Edits to a nanobody modelled against coenzyme PQQ synthesis D

The target is coenzyme PQQ synthesis D from Gloeothece.

Target sequence: MLFKFRSDIKLYKFEDLGIVLDETKETCYILNQTATWLLSMMSEFVTLEDLSTLAKQKYQTETKDNIFFEIQEIMRYLSERNIIEVKFCGD

Starting nanobody, numbered sequentially along the chain: QVQLVESGGGSVQAGGSLRLSCAASGQSFSQNAFGWFRQAPGKEREGVAALDYHDMEQYYADSVKGRFTVSLDNAKNTVYLQMNSLKPEDTALYYCAALQSIENNPQAQIFLVYWGQGTQVTVSA

This is the structural model for those sequences.
């Protein structure tokens, strides 16, 4: 599975806080630090393995034992809200 | 059901200061967040600063951090943006936005966005 931030909605970053706005719906989502960072890493189609590798580098994983689980929960959250595109190419 | 009126824009020389105000009227501020956004000619809109009522956390875009301060006067239902050490790059139309929670579910985090009409800030070299 490949994941990408939708190009037709916008992420506004304030330090580590994110606000995702769909101009057509007059609604927004407020994202925490980890979700905002993950979304900014999805400018191109990426895998969960790519995101996990990047997260290990960013958080120096010895202090973030649950980072992989947190990533999966955030990706579920983002997918359920249609903030990211999901591509099932080859699998 | 929230109406926002920005004021305090104007022209200033580089290094100067301005204070923007965003007066809010309407229902229920207890669950709102607020944001300041800006758009320069020929550029995409960008976030400037954000404030949440509940935890009083302040957030800033990297480009304004240390120079701008967002604050709230609960008695006046007014959000302020104090802008110091202004640069020509800060020239833009500045908007405030109210983000009204439409769910009491912390995991949902869905908000209605109410926009002001904007106030112009021009910083000359």
């Amino acid at each position: 599975m490949l994941f990408k931030f939708r190009s037709d909605i916008k992420l506004y970053k304030f330090e580590d806080l994110g606000i995702v706005l769909d101009e057509t719906k007059e609604t927004c989502y407020i994202l925490n630090q980890t979700a905002t960072w993950l979304l900014s890493m999805m400018s191109e189609f990426v895998t969960l393995e790519d995101l996990s590798t990047l997260a290990k580098q960013k958080y120096q994983t010895e202090t973030k034992d649950n980072i992989f689980f947190e990533i999966q929960e955030i990706m579920r959250y983002l997918s359920e809200r249609n903030i990211i595109e999901v591509k099932f190419c080859g699998d | 059901q929230v109406q926002l009126v920005e004021s305090g824009g104007g022209s200033v020389q580089a290094g100067g200061s301005l204070r923007l105000s965003c007066a809010a009227s309407g229902q229920s501020f207890s669950q709102n967040a607020f944001g300041w956004f800006r758009q320069a000619p020929g550029k995409e809109r960008e976030g400037v600063a954000a404030l949440d009522y509940h935890d009083m956390e302040q957030y800033y875009a990297d480009s304004v951090k240390g120079r701008f301060t967002v604050s709230l006067d609960n008695a006046k239902n007014t959000v302020y943006l104090q802008m110091n050490s202004l640069k020509p790059e800060d020239t833009a139309l500045y908007y405030c936005a109210a983000l009204q929670s439409i769910e009491n579910n912390p995991q949902a985090q869905i908000f209605l966005v109410y926009w002001g009409q904007g106030t112009q800030v021009t910083v000359s070299a």

Every structure and binding outcome described here is a computational prediction, not a measurement.

The first design combines Y59N in the binder's CDR2 with F111M in CDR3. Y59 rests against target F14 and L17, while F111 lies on target C28 and I30 and forms a backbone hydrogen bond with C28. The result is a predicted loss. Both new residues keep these partners, and N59 adds a hydrogen bond to the backbone of target D16, but binder F37 leaves target F14 and binder Y60 loses a hydrogen bond to target E15. Removing aromatic surface may be the cost, though neither edit can be singled out.

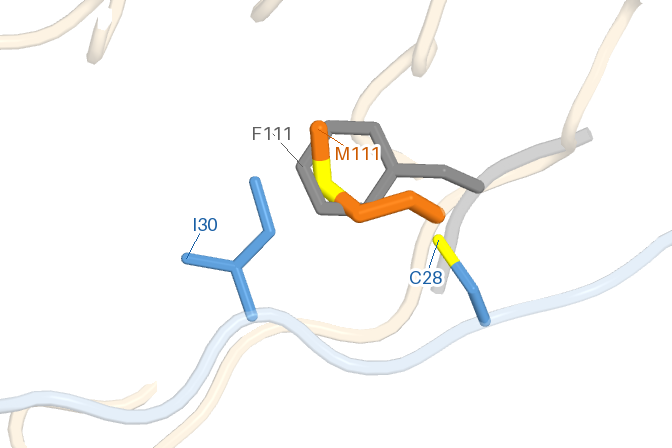
Binder edit F111M beside target C28 and I30, with the old side chain gray, the new one orange and target residues blue. Throughout, dashed lines are the polar contacts of just the one model drawn; the text counts only contacts that most of the models share.

Again from the starting nanobody, L99F changes a CDR3 leucine that touches target C28 and I30. The modelled interface deteriorates. F99 keeps C28 but trades I30 for target I19, and binder Y59 loses target F14, suggesting that the ring fits this spot less well than leucine.

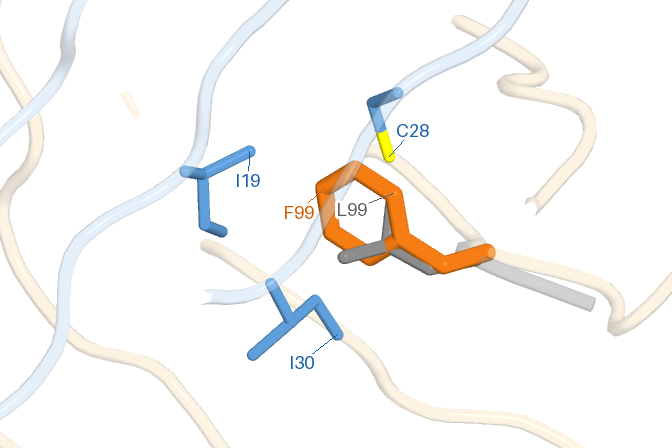
Binder edit L99F with target I19, C28 and I30.

A50W places tryptophan at a CDR2 position where alanine contacts target F14. The predicted loss is large, and the starting nanobody remains the best design so far. The complex can no longer be modelled reliably, so the new contacts are unknown. The indole is plausibly too big for the space.

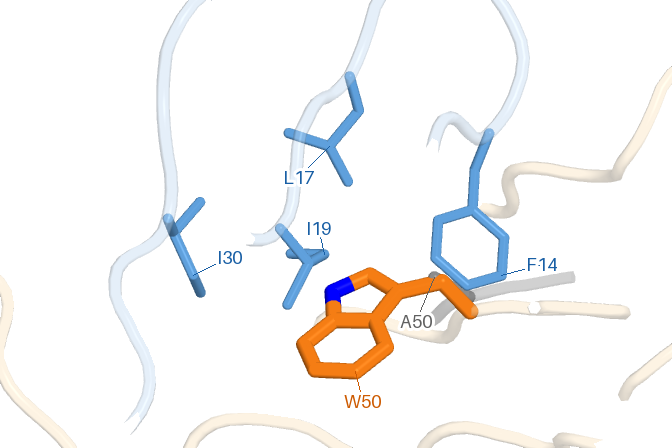
Binder edit A50W with target F14, L17, I19 and I30.

The next design pairs A50L, at the same alanine beside target F14, with F111Y, at the ring lying on target C28 and I30. The modelled interaction gets stronger, and both edits are carried forward. L50 retains F14 and also reaches target I19, while Y111 repeats the contacts of phenylalanine. Leucine may fill hydrophobic space that alanine leaves empty, without the bulk of tryptophan, but this design alone cannot separate the edits.

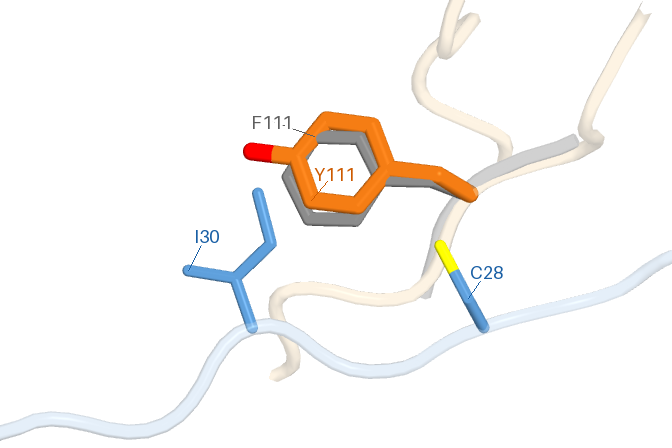
Binder edit F111Y with target C28 and I30.

Y111W enlarges the newly adopted tyrosine, which touches target C28 and I30. This brings a predicted loss, so tyrosine stays. W111 has the same partners and backbone hydrogen bond, and binder L50 and Y59 even add contacts with target L17 and D16, respectively. The contacts do not explain the result.

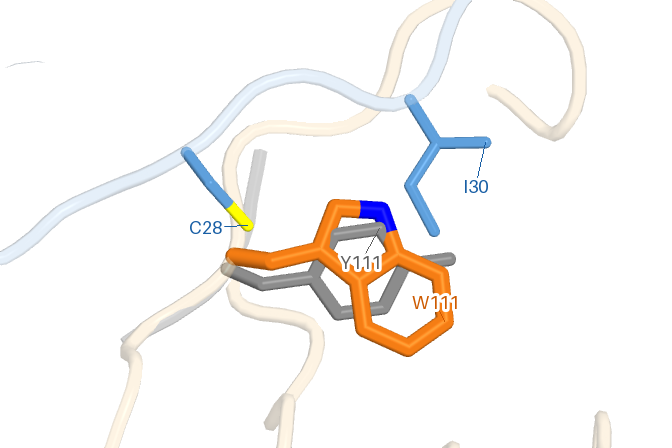
Binder edit Y111W with target C28 and I30.

In CDR3, A108G removes the methyl group of an alanine that only grazes target Y77. The modelled interaction is essentially unchanged, and the edit is not kept. G108 lightly brushes target I30, L31 and Y77, while the backbone of binder P106 gains a hydrogen bond to target N32 and binder Q107 meets Y77. The loop seems to resettle without net benefit.

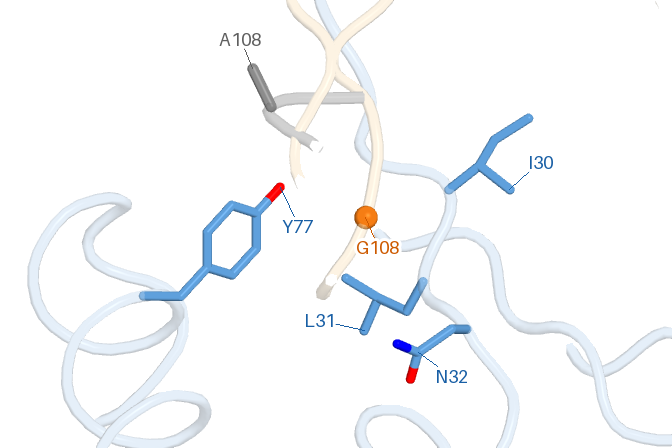
Binder edit A108G near target I30, L31, N32 and Y77, with the old binder laid onto the new pose.

Another design combines I102Q with Y111W. Binder I102 makes marginal contact with target T27, and Y111 sits against target C28 and I30. The modelled interface deteriorates, and both edits are dropped. Q102 finds no stable partner, and W111 keeps the contacts of tyrosine. Elsewhere, binder F37 and L99 lose target F14 and I30, respectively, a hydrogen bond to target E15 disappears, and binder D62 comes near the like charge of E15. Since Y111W is unfavorable alone, the effect of I102Q is unclear.

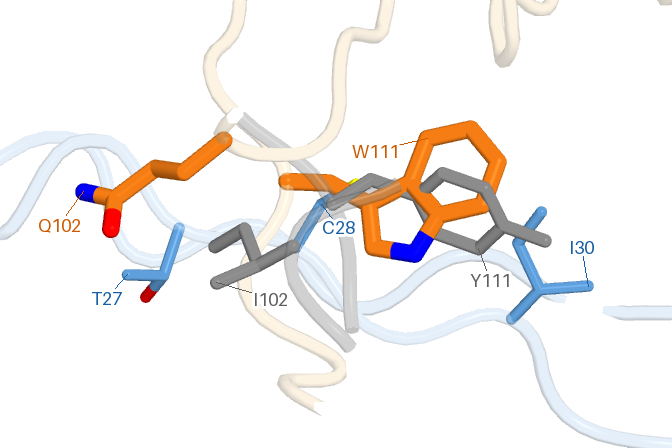
Binder edits Y111W and I102Q with target T27, C28 and I30.

Q107I replaces a CDR3 glutamine that has no consistent target contact in the best design so far. The modelled interface improves, and the edit is retained. I107 lies against I74 and Y77 on a target helix and forms a backbone hydrogen bond with target N32. Binder P106 also bonds to N32, and binder A108 settles against target Y29 and L31. The branched hydrophobic side chain probably anchors this stretch of loop, helping to position its neighbors.

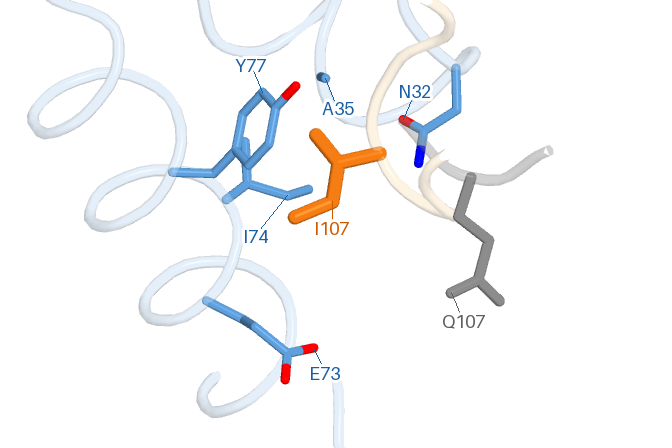
Binder edit Q107I near target N32, I74 and Y77, with the old binder laid onto the new pose.

E103L substitutes leucine for a CDR3 glutamate that forms a salt bridge with target R81. The modelled interaction gets weaker, and glutamate is kept. L103 hardly reaches R81, and binder L112 loses contact with target E26. The likely reason is that a neutral side chain cannot replace the charge pairing.

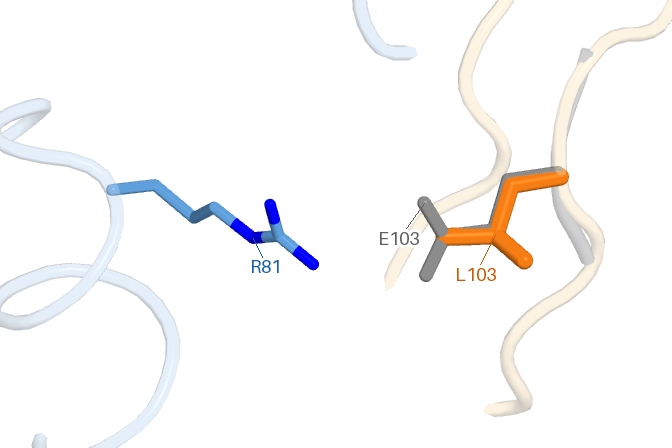
Binder edit E103L with target R81.

N105M and A108T are made together. Binder N105 leans on target Y77, and A108 on target Y29, L31 and Y77. A large predicted loss follows, and neither edit is kept. M105 leaves Y77 and only skims target R81. T108 keeps Y77 and hydrogen-bonds to R81 but gives up Y29 and L31, and the bond from binder P106 to target N32 disappears. Either edit, or both, may unseat the loop around binder I107.

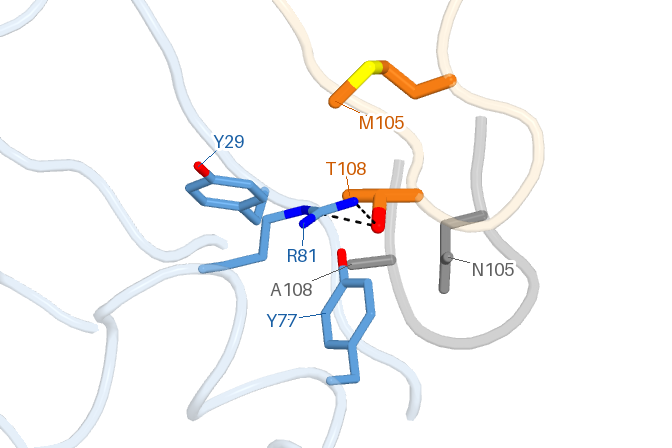
Binder edits A108T and N105M near target Y29, Y77 and R81, with the old binder laid onto the new pose.

I110L shifts the branch point of a CDR3 side chain that contacts target Y29. The outcome is a predicted gain, making this the best design so far. L110 still touches Y29, and binder L50 now also reaches target I30. Leucine may let the surfaces sit together more snugly, although the contacts at position 110 itself show no clear cause.

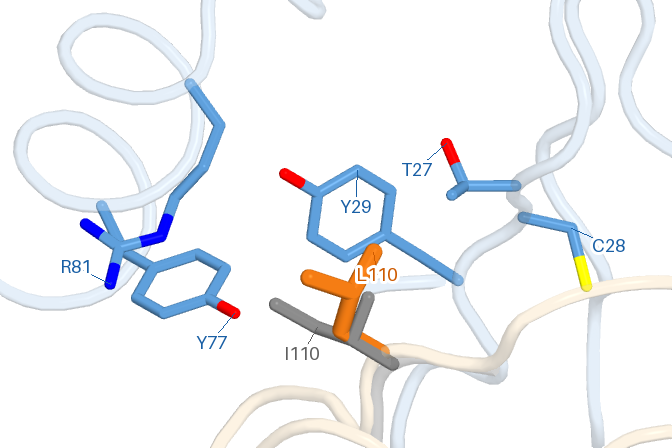
Binder edit I110L with target T27, C28, Y29, Y77 and R81.

A108G is now tried in a background where the alanine touches target Y29, L31 and Y77. Predicted binding stays about level, and alanine remains. G108 gives up that packing but makes a backbone hydrogen bond to Y77, which may compensate.

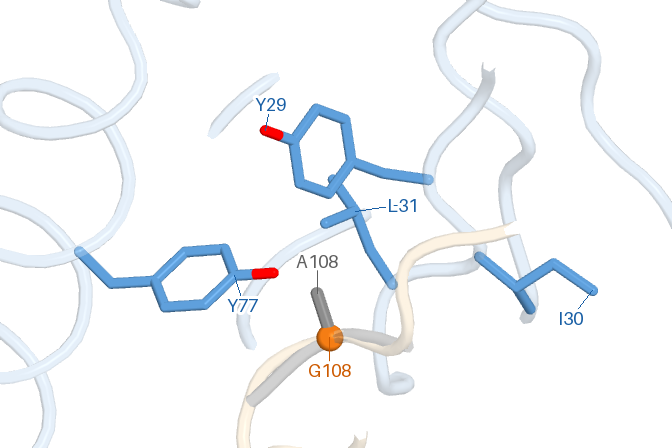
Binder edit A108G with target Y29, I30, L31 and Y77.

L112K introduces a positive charge where a CDR3 leucine rests against target E26. There is no appreciable predicted change, and the edit is set aside. K112 does form a salt bridge with E26, but the cost of taking the charges partly out of water may offset their attraction.

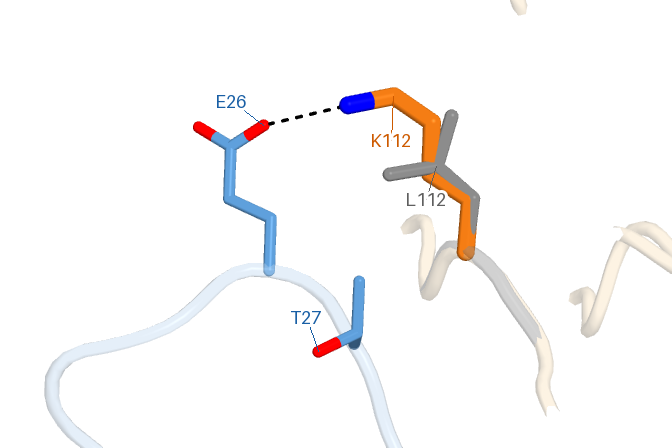
Binder edit L112K with target E26 and T27.

L112F puts an aromatic ring in place of the same leucine next to target E26. The modelled interface neither improves nor deteriorates, so leucine stays. F112 contacts E26 much as leucine does. With aliphatic, charged and aromatic residues faring alike, this position appears permissive.

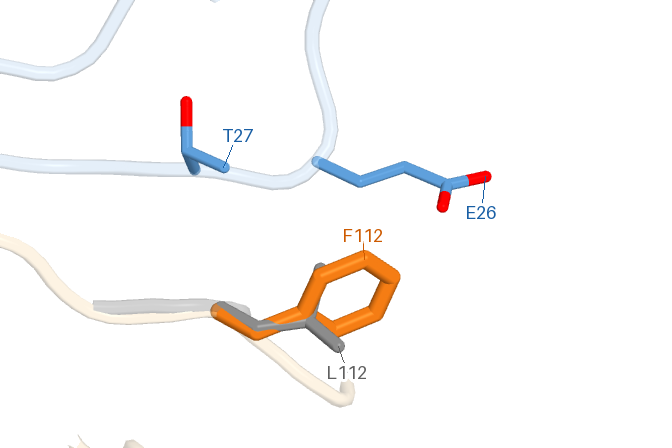
Binder edit L112F with target E26 and T27.

Y111F restores the original residue where tyrosine now touches target I30 and pairs with the backbone of target C28. The modelled interaction holds steady, and Y111 is retained. F111 makes the same contacts, so the hydroxyl seems dispensable. This points to A50L as the source of the earlier joint gain, although the background has since changed.

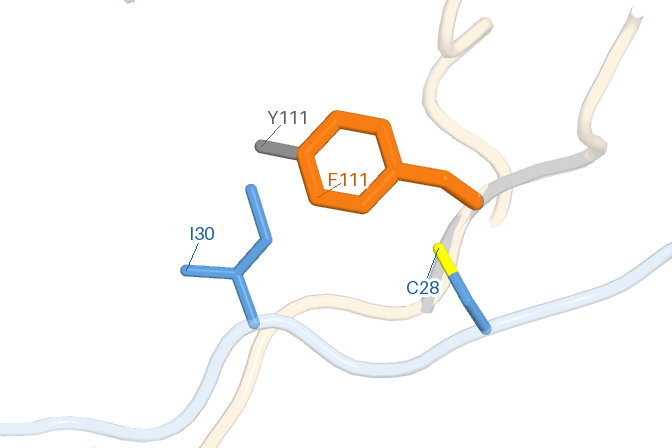
Binder edit Y111F with target C28 and I30.

Y59F and Y111G alter two binder tyrosines, the former against target F14 and L17 and the latter against target I30. The modelled interaction gets weaker, and both tyrosines stay. F59 preserves its packing, whereas G111 keeps only the backbone bond to target C28. Binder L50 also loses I30, and binder L112 loses target E26. Uncovering I30 is a plausible cause, but neither edit is tested alone.

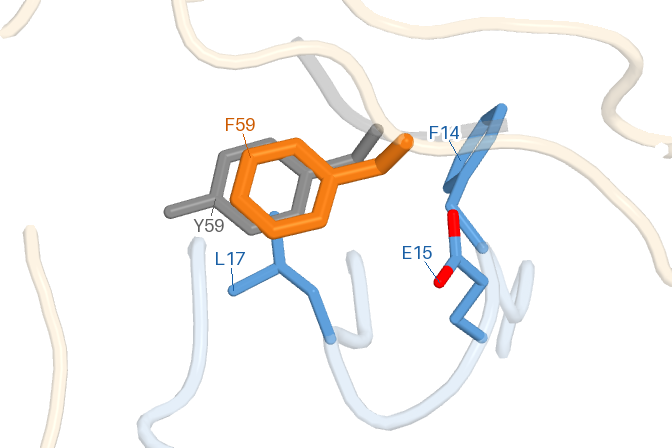
Binder edit Y59F with target F14, E15 and L17.

I107N is paired with Q109Y. Binder I107 contacts target I74 and Y77 and pairs with the backbone of target N32, while binder Q109 pairs with that of target I30. The modelled interface deteriorates sharply, and the edits are discarded. Both backbone bonds survive, but N107 no longer rests on the helix, and Y109 adds no packing. Loss of the hydrophobic anchor would agree with the Q107I result, though Q109Y may contribute.

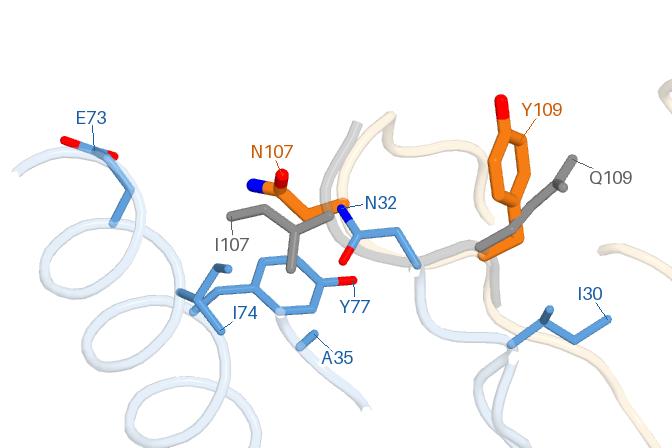
Binder edits I107N and Q109Y with target I30, N32, I74 and Y77.

A33V in CDR1 accompanies L99M in CDR3. Binder A33 is just within reach of target I30, and L99 contacts both target C28 and I30. Predicted binding is about the same, and neither edit is adopted. V33 now sits against I30, while M99 keeps only C28 and binder L50 loses I30. Coverage of I30 seems to be redistributed rather than increased.

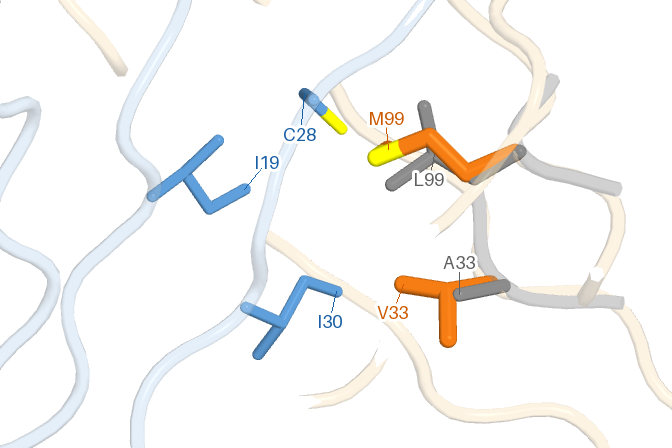
Binder edits L99M and A33V with target I19, C28 and I30.

The best design overall carries A50L, Q107I, I110L and F111Y. It shows a large predicted gain over the start, and its interface is modelled with confidence.

Final nanobody: QVQLVESGGGSVQAGGSLRLSCAASGQSFSQNAFGWFRQAPGKEREGVALLDYHDMEQYYADSVKGRFTVSLDNAKNTVYLQMNSLKPEDTALYYCAALQSIENNPIAQLYLVYWGQGTQVTVSA

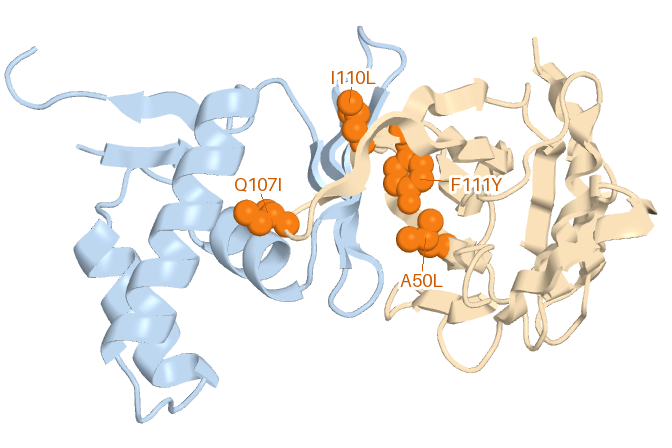
The final complex, with the target pale blue, the binder pale orange and side chains that differ from the start as orange spheres.

The predictions favor a binder that covers the target's hydrophobic strands with side chains of well-matched size. Leucine at binder position 50 spans target F14, I19 and I30, leucine at 99 covers target C28 and I30, and tyrosine or phenylalanine suits 111. Binder F37, Y59 and W115 extend this surface over target Y12, F14, L17 and L21. Along CDR3, the backbones of residues 107, 109, 111 and 113 pair with target N32, I30, C28 and E26. Isoleucine is favored at 107, against target I74 and Y77, and leucine at 110, against target Y29.

Among charged residues, the predictions favor keeping binder E103 opposite target R81. Binder E44, R45 and K65 also form salt bridges, with target K10, E23 and E15, though no edit tests them. Binder position 112 accepts varied chemistry, and 108 accepts alanine or glycine. The models argue against tryptophan at 50 or 111, phenylalanine at 99 and leucine at 103. They also disfavor the paired edits that remove the ring at 111 and, more strongly, N105M with A108T and I107N with Q109Y, both of which disturb packing where CDR3 meets the target helix.